# Side-chain replacements in a minibinder against a PAS domain S-box protein

## The starting design

The starting design was a helical minibinder of 64 residues, docked through its second and third helices against a PAS domain S-box protein from Nostocales. All structures and outcomes described here were predicted by computation, and none was tested experimentally.

Target sequence, possibly a single domain of the protein: MCLELEPSQNILQSGQNQTLKSVKIDAKILQSLQLMLRGDRVAFVELIECYLTETPRLVQDISTAITTQDAQTLLNTAHQLKSSSASVGAIALAQLCKVLEAQGCSSKLENSLELISQLYQEYEQVKTALEKELAKEIP

Starting binder: QERSELIRAAADEMQRYIDFKYERNGGKDEAKYDLLYFLLRLMRKTKDGRRARYFFDRIIDALA

Co-folded model of the target and the binder:
């Protein structure tokens, strides 16, 4: 499904660039994840570690797809990162991936280069926040 | 090998089941299905049958 809502670029605007360090992980989404896992700390850690292990490659693949103008790879990889980021509560990163997914779907990559820097910055902040969440699980 | 084949087969069946449910309900609960597909990926990556069964059961419970 390539149909996407065409949002304003508010997620890409100045407010988000200056406040990327605020709430990076939605606590209610993390709590819902932990409840679904029935409070199993090992499973929670496994899920977060899987995300942190996979995501650097997905971010790099998105960057490469943009610079080589590979719309199909951009679409598929952004979709995957959007989905996994939403699952761990990384809402701002998921929204950025939604924009990238739409550009891949429409094959309109002209604005995508500007998003690469934002993508790396957002992921680094998510990584830091998730590592703090993992530290809470160590007794 | 035999255990890995069984995990793969169970994950393939679960994939079909989640896809069936998502087609009928996914627009109403996108976040839930995002998580279910992530759990399925964890199930496929584990080599431990007890962990695979654990993730299988979590997906079944969430779809009930």
């Amino acid at each position: 499904m390539c149909l996407e809502l065409e949002p304003s670029q508010n997620i890409l605007q100045s407010g988000q660039n200056q406040t990327l360090k605020s709430v990076k992980i939605d606590a209610k989404i993390l709590q819902s994840l932990q409840l679904m896992l029935r409070g199993d700390r090992v499973a929670f850690v496994e899920l977060i570690e899987c995300y942190l292990t996979e995501t650097p490659r997905l971010v790099q693949d998105i960057s490469t797809a943009i610079t080589t103008q590979d719309a199909q790879t951009l679409l598929n990889t952004a979709h995957q990162l959007k989905s996994s980021s939403a699952s761990v509560g990384a809402i701002a990163l998921a929204q950025l991936c939604k924009v990238l997914e739409a550009q891949g779907c429409s094959s309109k990559l002209e604005n995508s280069l500007e998003l690469i820097s934002q993508l790396y910055q957002e992921y680094e902040q998510v990584k830091t926040a998730l590592e703090k969440e993992l530290a809470k699980e160590i007794p | 090998q035999e255990r890995s084949e069984l995990i793969r087969a169970a994950a393939d069946e679960m994939q079909r089941y989640i896809d069936f449910k998502y087609e009928r309900n996914g627009g109403k609960d996108e976040a839930k299905y995002d998580l279910l597909y992530f759990l399925l990926r964890l199930m496929r990556k584990t080599k431990d049958g007890r962990r695979a069964r654990y993730f299988f059961d979590r997906i079944i419970d969430a779809l009930a």

On binder helix 2, Leu35 lay against target Leu33 and Met36, Phe38 against target Leu47, Tyr51 and Ser84, and Leu42 against target Leu47 and Cys50. Binder Arg41 and Lys45 formed salt bridges with target Glu54. On helix 3, Arg51 paired with target Asp40 and Glu46, and Asp61 with target Arg38.

Each trial altered the working design, meaning the best design up to that point.

## Trial 1: Y54H

In the Y54H variant, predicted binding was weaker than in the starting design. Binder Tyr54 had rested on target Ala43 and hydrogen-bonded to the backbone of target Leu37. The shorter histidine may not have reached both, although the variant could not be placed reliably. Tyrosine stayed.

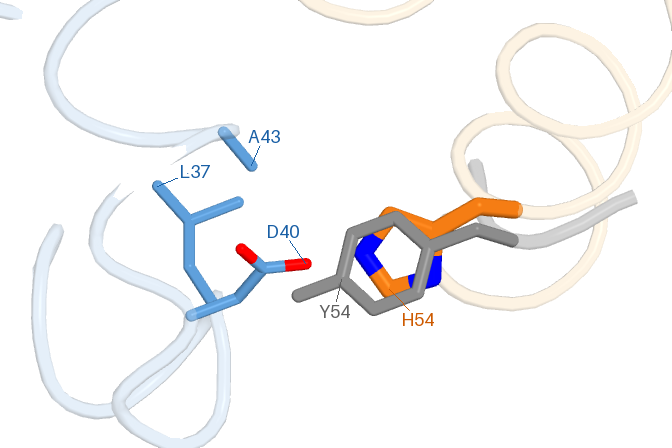
Y54H near target Leu37, Asp40 and Ala43, with the old side chain gray, the new one orange and target residues blue. Only one of the repeated predictions is pictured each time, with dashes for its possible hydrogen bonds; some don't hold up in repeat predictions, and the text doesn't count them.

## Trial 2: T46L

Versus the working design, T46L was predicted to bind far better, and it was carried forward. This binder loop position went from no stable contact to grazing target Glu46, which hardly explains so large a gain. The effect may have been indirect: binder Glu30, Leu42 and Phe55 gained contacts with target Lys82, Glu46 and Ala43, respectively.

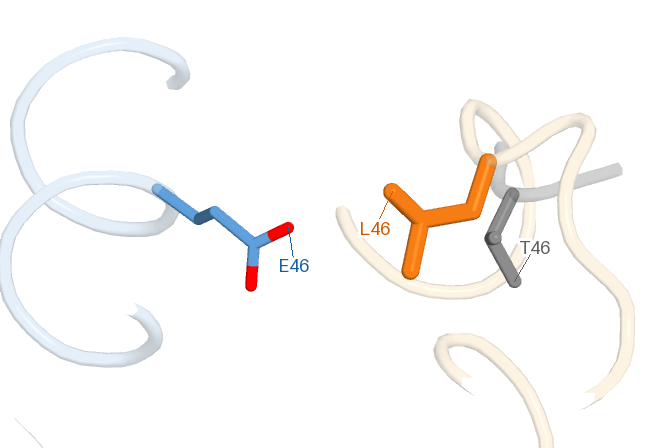
T46L beside target Glu46.

## Trial 3: R41H

The binder with R41H roughly matched the working design in predicted affinity and was not adopted. Arginine had touched target Gln80 and formed a salt bridge with target Glu54. Histidine lay against that glutamate and hydrogen-bonded to it, apparently an even exchange.

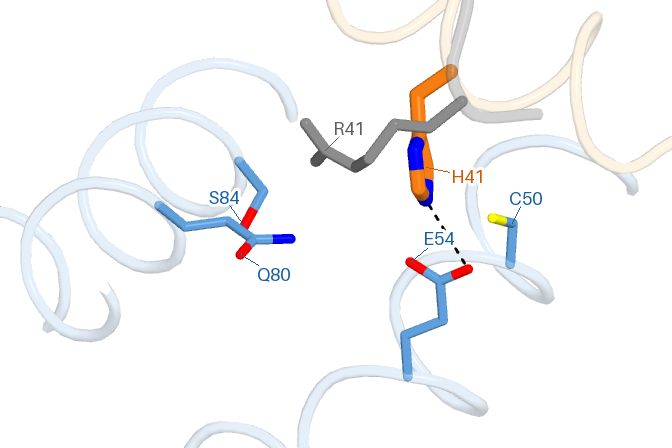
R41H with target Cys50, Glu54, Gln80 and Ser84.

## Trial 4: R51Y

Judged against the working design, R51Y conferred greatly diminished binding in the model and was discarded. Binder Arg51 had formed a salt bridge with target Glu46, which neutral tyrosine cannot do. No dependable arrangement emerged, so the lost charge is only a likely cause.

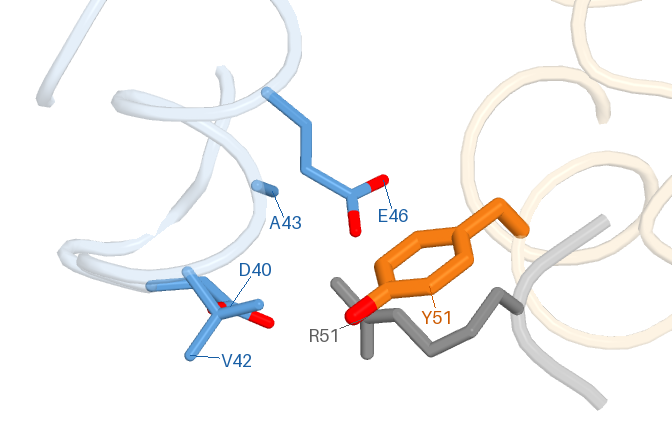
R51Y near target Asp40, Val42, Ala43 and Glu46.

## Trial 5: L46P

Variant L46P showed a loss in computed affinity, so leucine remained. The light touch on target Glu46 disappeared, as did the contacts of binder Glu30, Leu39 and Leu42 with target Lys82, Leu47 and Glu46, respectively, although binder Ala62 reached target Met36. Proline's restricted backbone may have reshaped the loop and shifted the helices.

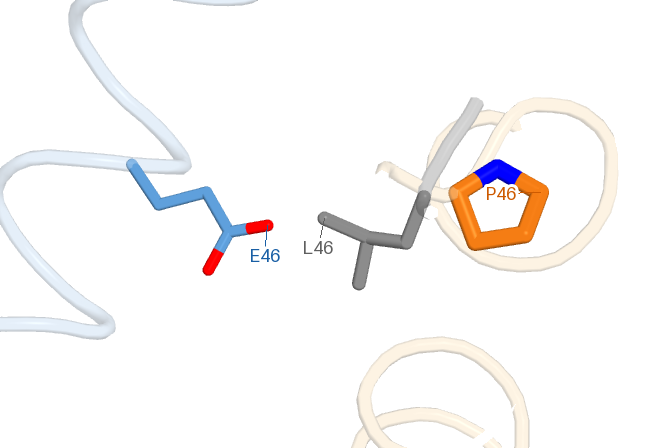
L46P next to target Glu46.

## Trial 6: F38G

With F38G, predicted affinity fell sharply, and the replacement was rejected. Binder Phe38 had nestled among target Leu47, Tyr51, Ser84 and Val88, whereas the variant had no well-defined placement. Glycine probably left this largely nonpolar patch uncovered and may also have loosened helix 2.

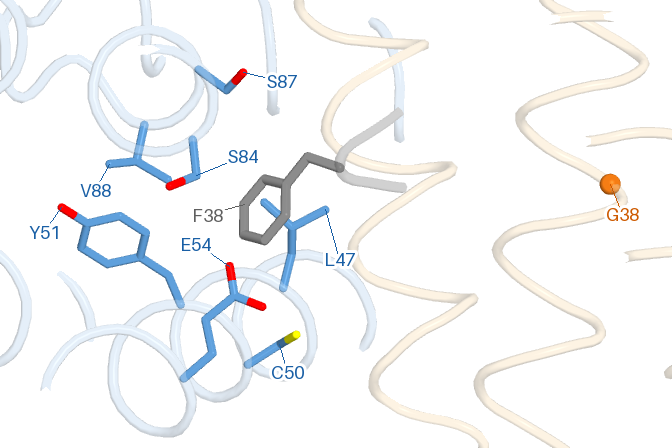
F38G laid onto the earlier design's pose, with target residues including Leu47, Tyr51, Ser84 and Val88.

## Trial 7: L42T

In the L42T variant, modelled binding was far stronger than in the working design, and threonine was kept. It touched the same target residues as leucine: Glu46, Leu47 and Cys50. Binder Leu46 settled onto target Glu46 and binder Phe55 onto target Leu47, while binder Lys45 lost its salt bridge to target Glu54. A smaller side chain may have let its neighbours approach more closely.

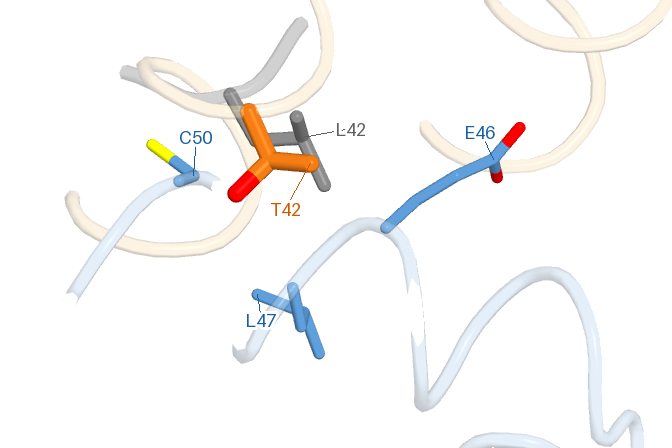
L42T against target Glu46, Leu47 and Cys50.

## Trial 8: F55E

Versus the working design, F55E was predicted to bind far worse and was dropped. Binder Phe55 had covered target Ala43, Glu46 and Leu47. The variant's position was uncertain, but glutamate would be expected to remove nonpolar packing and bring negative charge near target Glu46.

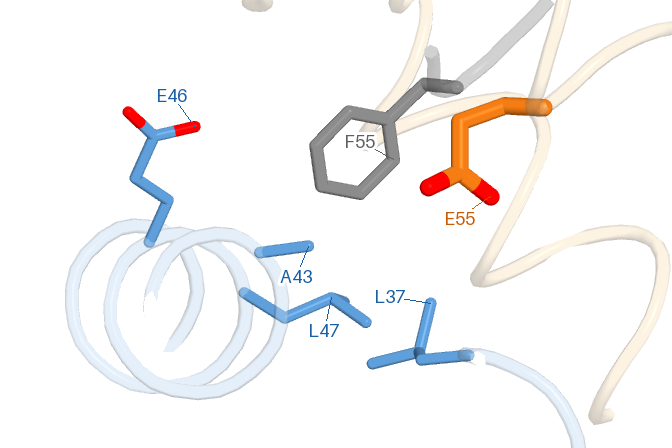
F55E with target Leu37, Ala43, Glu46 and Leu47.

## Trial 9: F38I/R51H/Y54I

The binder with F38I/R51H/Y54I fell far short of the working design in predicted binding and was set aside. Binder Phe38 had contacted the patch around target Tyr51, Arg51 had paired with target Asp40 and Glu46, and Tyr54 had bonded to the backbone of target Leu37. No trustworthy complex resulted, and the loss could not be assigned to any one replacement.

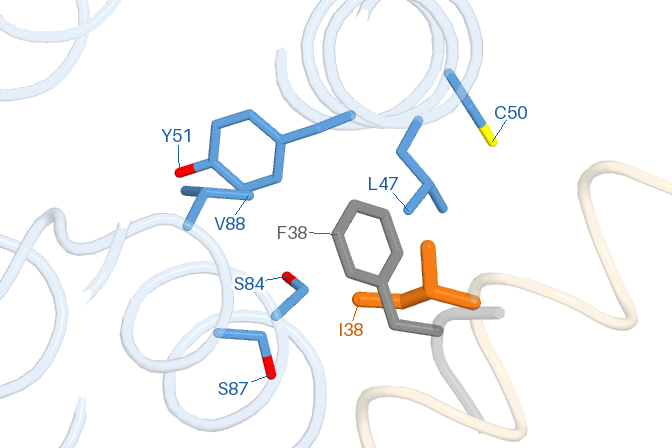
F38I among target residues including Leu47, Cys50, Tyr51 and Val88.

## Trial 10: L39Q/F55L/R58W

Judged against the working design, L39Q/F55L/R58W gave much poorer computed binding and was not retained. Binder Leu39 and Phe55 had both touched target Leu47, while binder Arg58 lay against the like-charged target Arg38. Lost nonpolar packing may have outweighed any relief of repulsion, but the new contacts and individual effects remained unresolved.

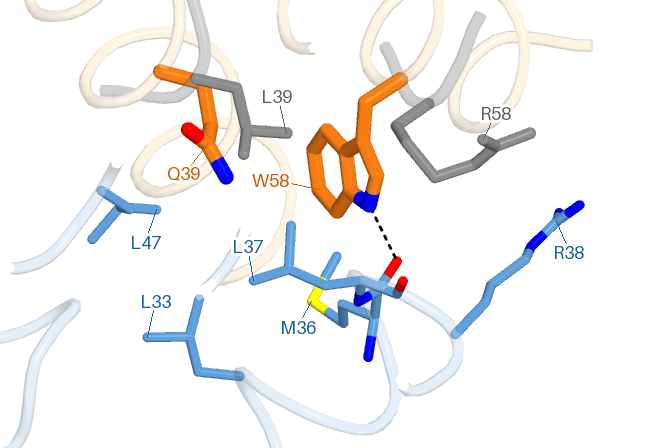
R58W and L39Q near target Leu33, Met36, Leu37, Arg38 and Leu47.

## Trial 11: F38L/Y54F/A64Q

Variant F38L/Y54F/A64Q showed a gain in predicted affinity and became the working design. Binder Leu38 retained only target Leu47 among the former ring's partners. Binder Phe54 exchanged the hydrogen bond to target Leu37 for packing against it, while staying on target Asp40 and Ala43. Binder position 64 remained unengaged, and binder Leu35 gained packing with target Leu33 and Ser87. The nonpolar face may have fitted better overall, though no replacement could be credited alone.

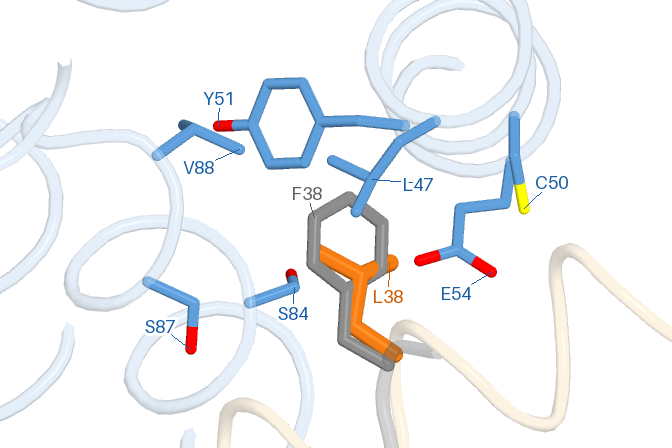
F38L with target residues including Leu47, Cys50, Tyr51 and Ser87.

## Trial 12: E23R/N25D/F56Y

With E23R/N25D/F56Y, predicted affinity stayed about where it was, and the working design stood. None of these binder positions engaged the target steadily before or after. A new contact between binder Arg58 and target Leu37 brought no evident benefit.

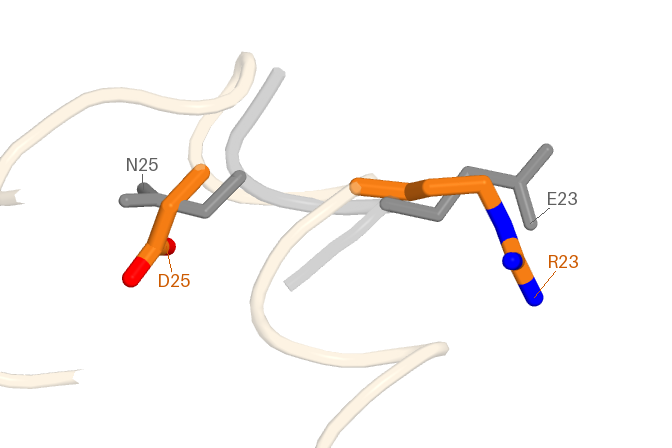
E23R and N25D, with no target residue close enough to draw.

## Trial 13: L46K

In the L46K variant, computed binding was weaker than in the working design, so leucine stayed. Lysine still lay against target Glu46 and added a salt bridge to it, but binder Arg51 lost contact with target Val42, and binder Phe55 with target Leu47. The added charge pair apparently did not repay the disturbed packing.

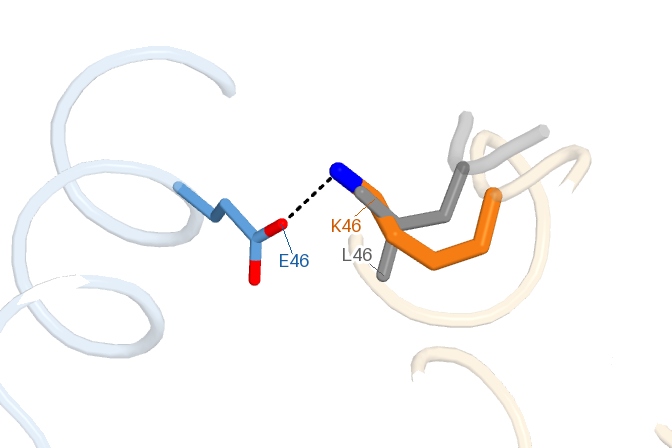
L46K alongside target Glu46.

## Trial 14: L35I/L36I/F55G

Versus the working design, L35I/L36I/F55G was predicted to bind far worse and was rejected. Binder Leu35 had rested on target Leu33, Met36 and Ser87, Leu36 had brushed target Met36, and Phe55 had covered target Ala43, Glu46 and Leu47. The variant could not be docked convincingly. Removing the ring and adding residues less suited to a helix could both have contributed.

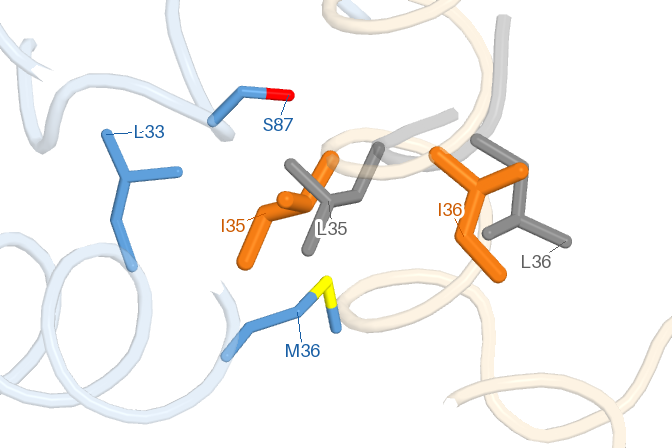
L35I and L36I near target Leu33, Met36 and Ser87.

## Trial 15: L35F/R51H/D61L

The binder with L35F/R51H/D61L greatly underperformed the working design in the model and was discarded. Binder Phe35 preserved most of leucine's contacts. Binder His51 hydrogen-bonded to target Glu46 but lacked arginine's salt bridges, and binder Leu61 lost the pairing with target Arg38. Packing by binder Leu39 and Phe55 also receded. The missing charge pairs offer a plausible explanation, though the effects were not separated.

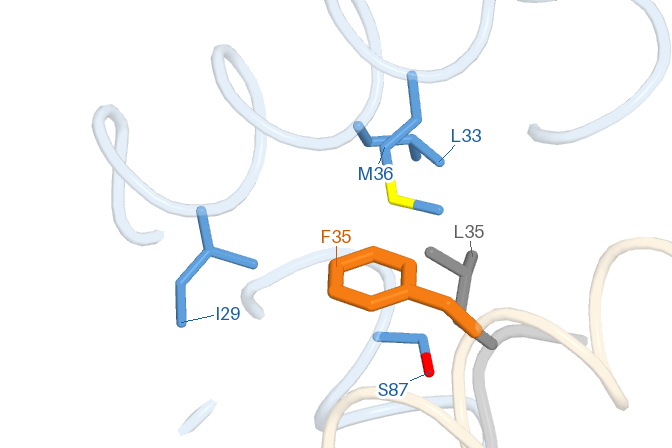
L35F with target Ile29, Leu33, Met36 and Ser87.

## Trial 16: D61E

Judged against the working design, D61E conferred essentially no change in predicted binding, and aspartate was retained. Either acid formed the salt bridge with target Arg38, suggesting that this pairing tolerated extra side-chain length.

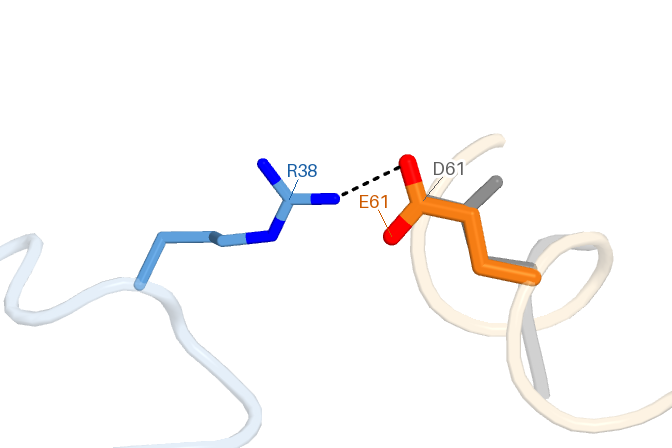
D61E beside target Arg38.

## Trial 17: F56Y

Variant F56Y showed no appreciable change in computed affinity and was not kept. Neither ring made lasting contact with the target, which probably left the added hydroxyl little to do. As in trial 12, binder Arg58 gained contact with target Leu37.

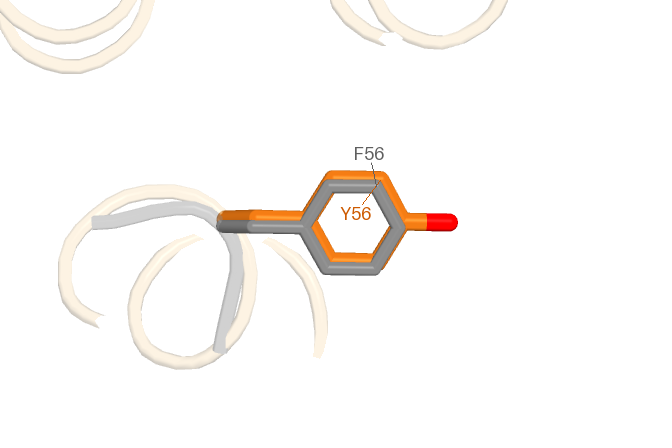
F56Y, with no target residue near enough to be shown.

## Trial 18: Q1M

With Q1M, predicted affinity remained about level, and glutamine stayed. The binder's first residue had no stable target partner in either form, consistent with a neutral result. The contact between binder Arg58 and target Leu37 appeared here too.

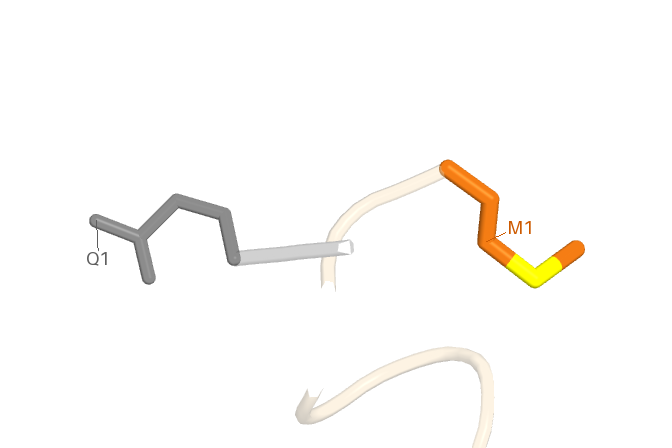
Q1M, with the old binder laid onto the new pose and no target residue close enough to draw.

## Trial 19: N25D/T42V/K45T

In the N25D/T42V/K45T variant, modelled binding was about as strong as in the working design, which was left unchanged. Binder position 25 stayed out of steady contact, Val42 kept threonine's target partners, and Thr45 only skimmed target Cys50, where lysine had packed. Binder Leu35, Leu39 and Phe55 lost some packing. Valine resembles threonine in shape, so size may have mattered more at position 42 than the hydroxyl.

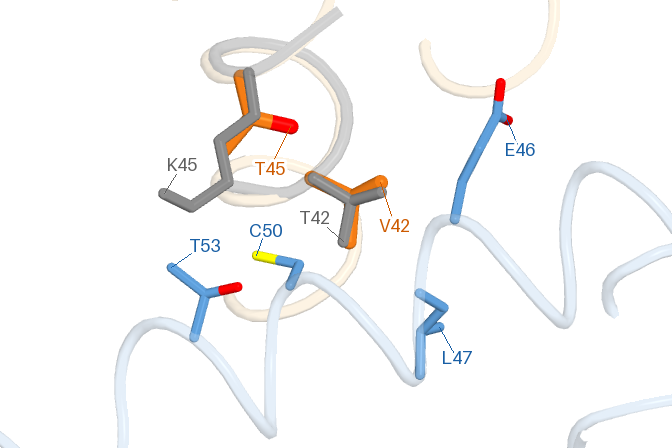
T42V and K45T near target Glu46, Leu47, Cys50 and Thr53.

## The final design

The best design overall came from trial 11 and carried F38L/L42T/T46L/Y54F/A64Q. It was predicted to bind far better than the starting design, with a confidently modelled interface.

Final binder: QERSELIRAAADEMQRYIDFKYERNGGKDEAKYDLLYLLLRTMRKLKDGRRARFFFDRIIDALQ

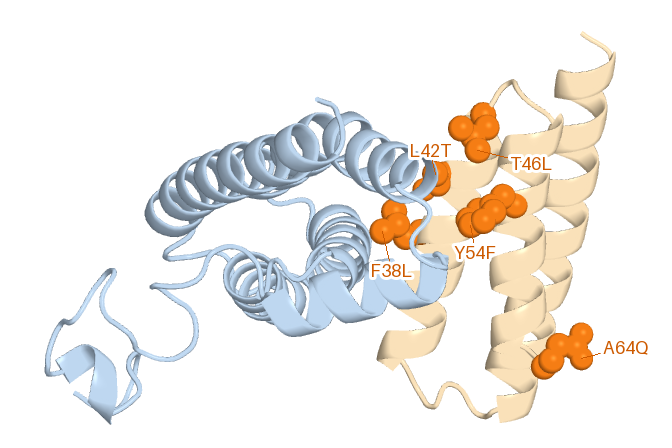
The whole final complex, with the target pale blue, the binder pale orange and side chains that differ from the start as orange spheres.

## What this target wants from a binder

The predictions favored a nonpolar face, built from binder Leu35, Leu38, Leu39, Phe54 and Phe55, over target Leu33, Met36, Leu37, Ala43 and Leu47. The largest gains came from a compact threonine at binder position 42 and a leucine at loop position 46, both beside target Glu46. Position 38 accommodated leucine or phenylalanine, and position 54 phenylalanine or tyrosine.

Around that face, they favored complementary polar groups, most clearly binder Arg51 against target Asp40 and Glu46. Either acid served at binder position 61 opposite target Arg38, and arginine or histidine at position 41 opposite target Glu54. Binder Glu30 and Asp34 met target Lys82 and Ser83 but were never varied.

Replacements confined to positions outside the interface made little difference. The predictions argued against glycine at binder position 38, proline or lysine at 46, tyrosine at 51, histidine at 54 and glutamate at 55, and they did not reward a new salt bridge that came with a loss of neighbouring packing.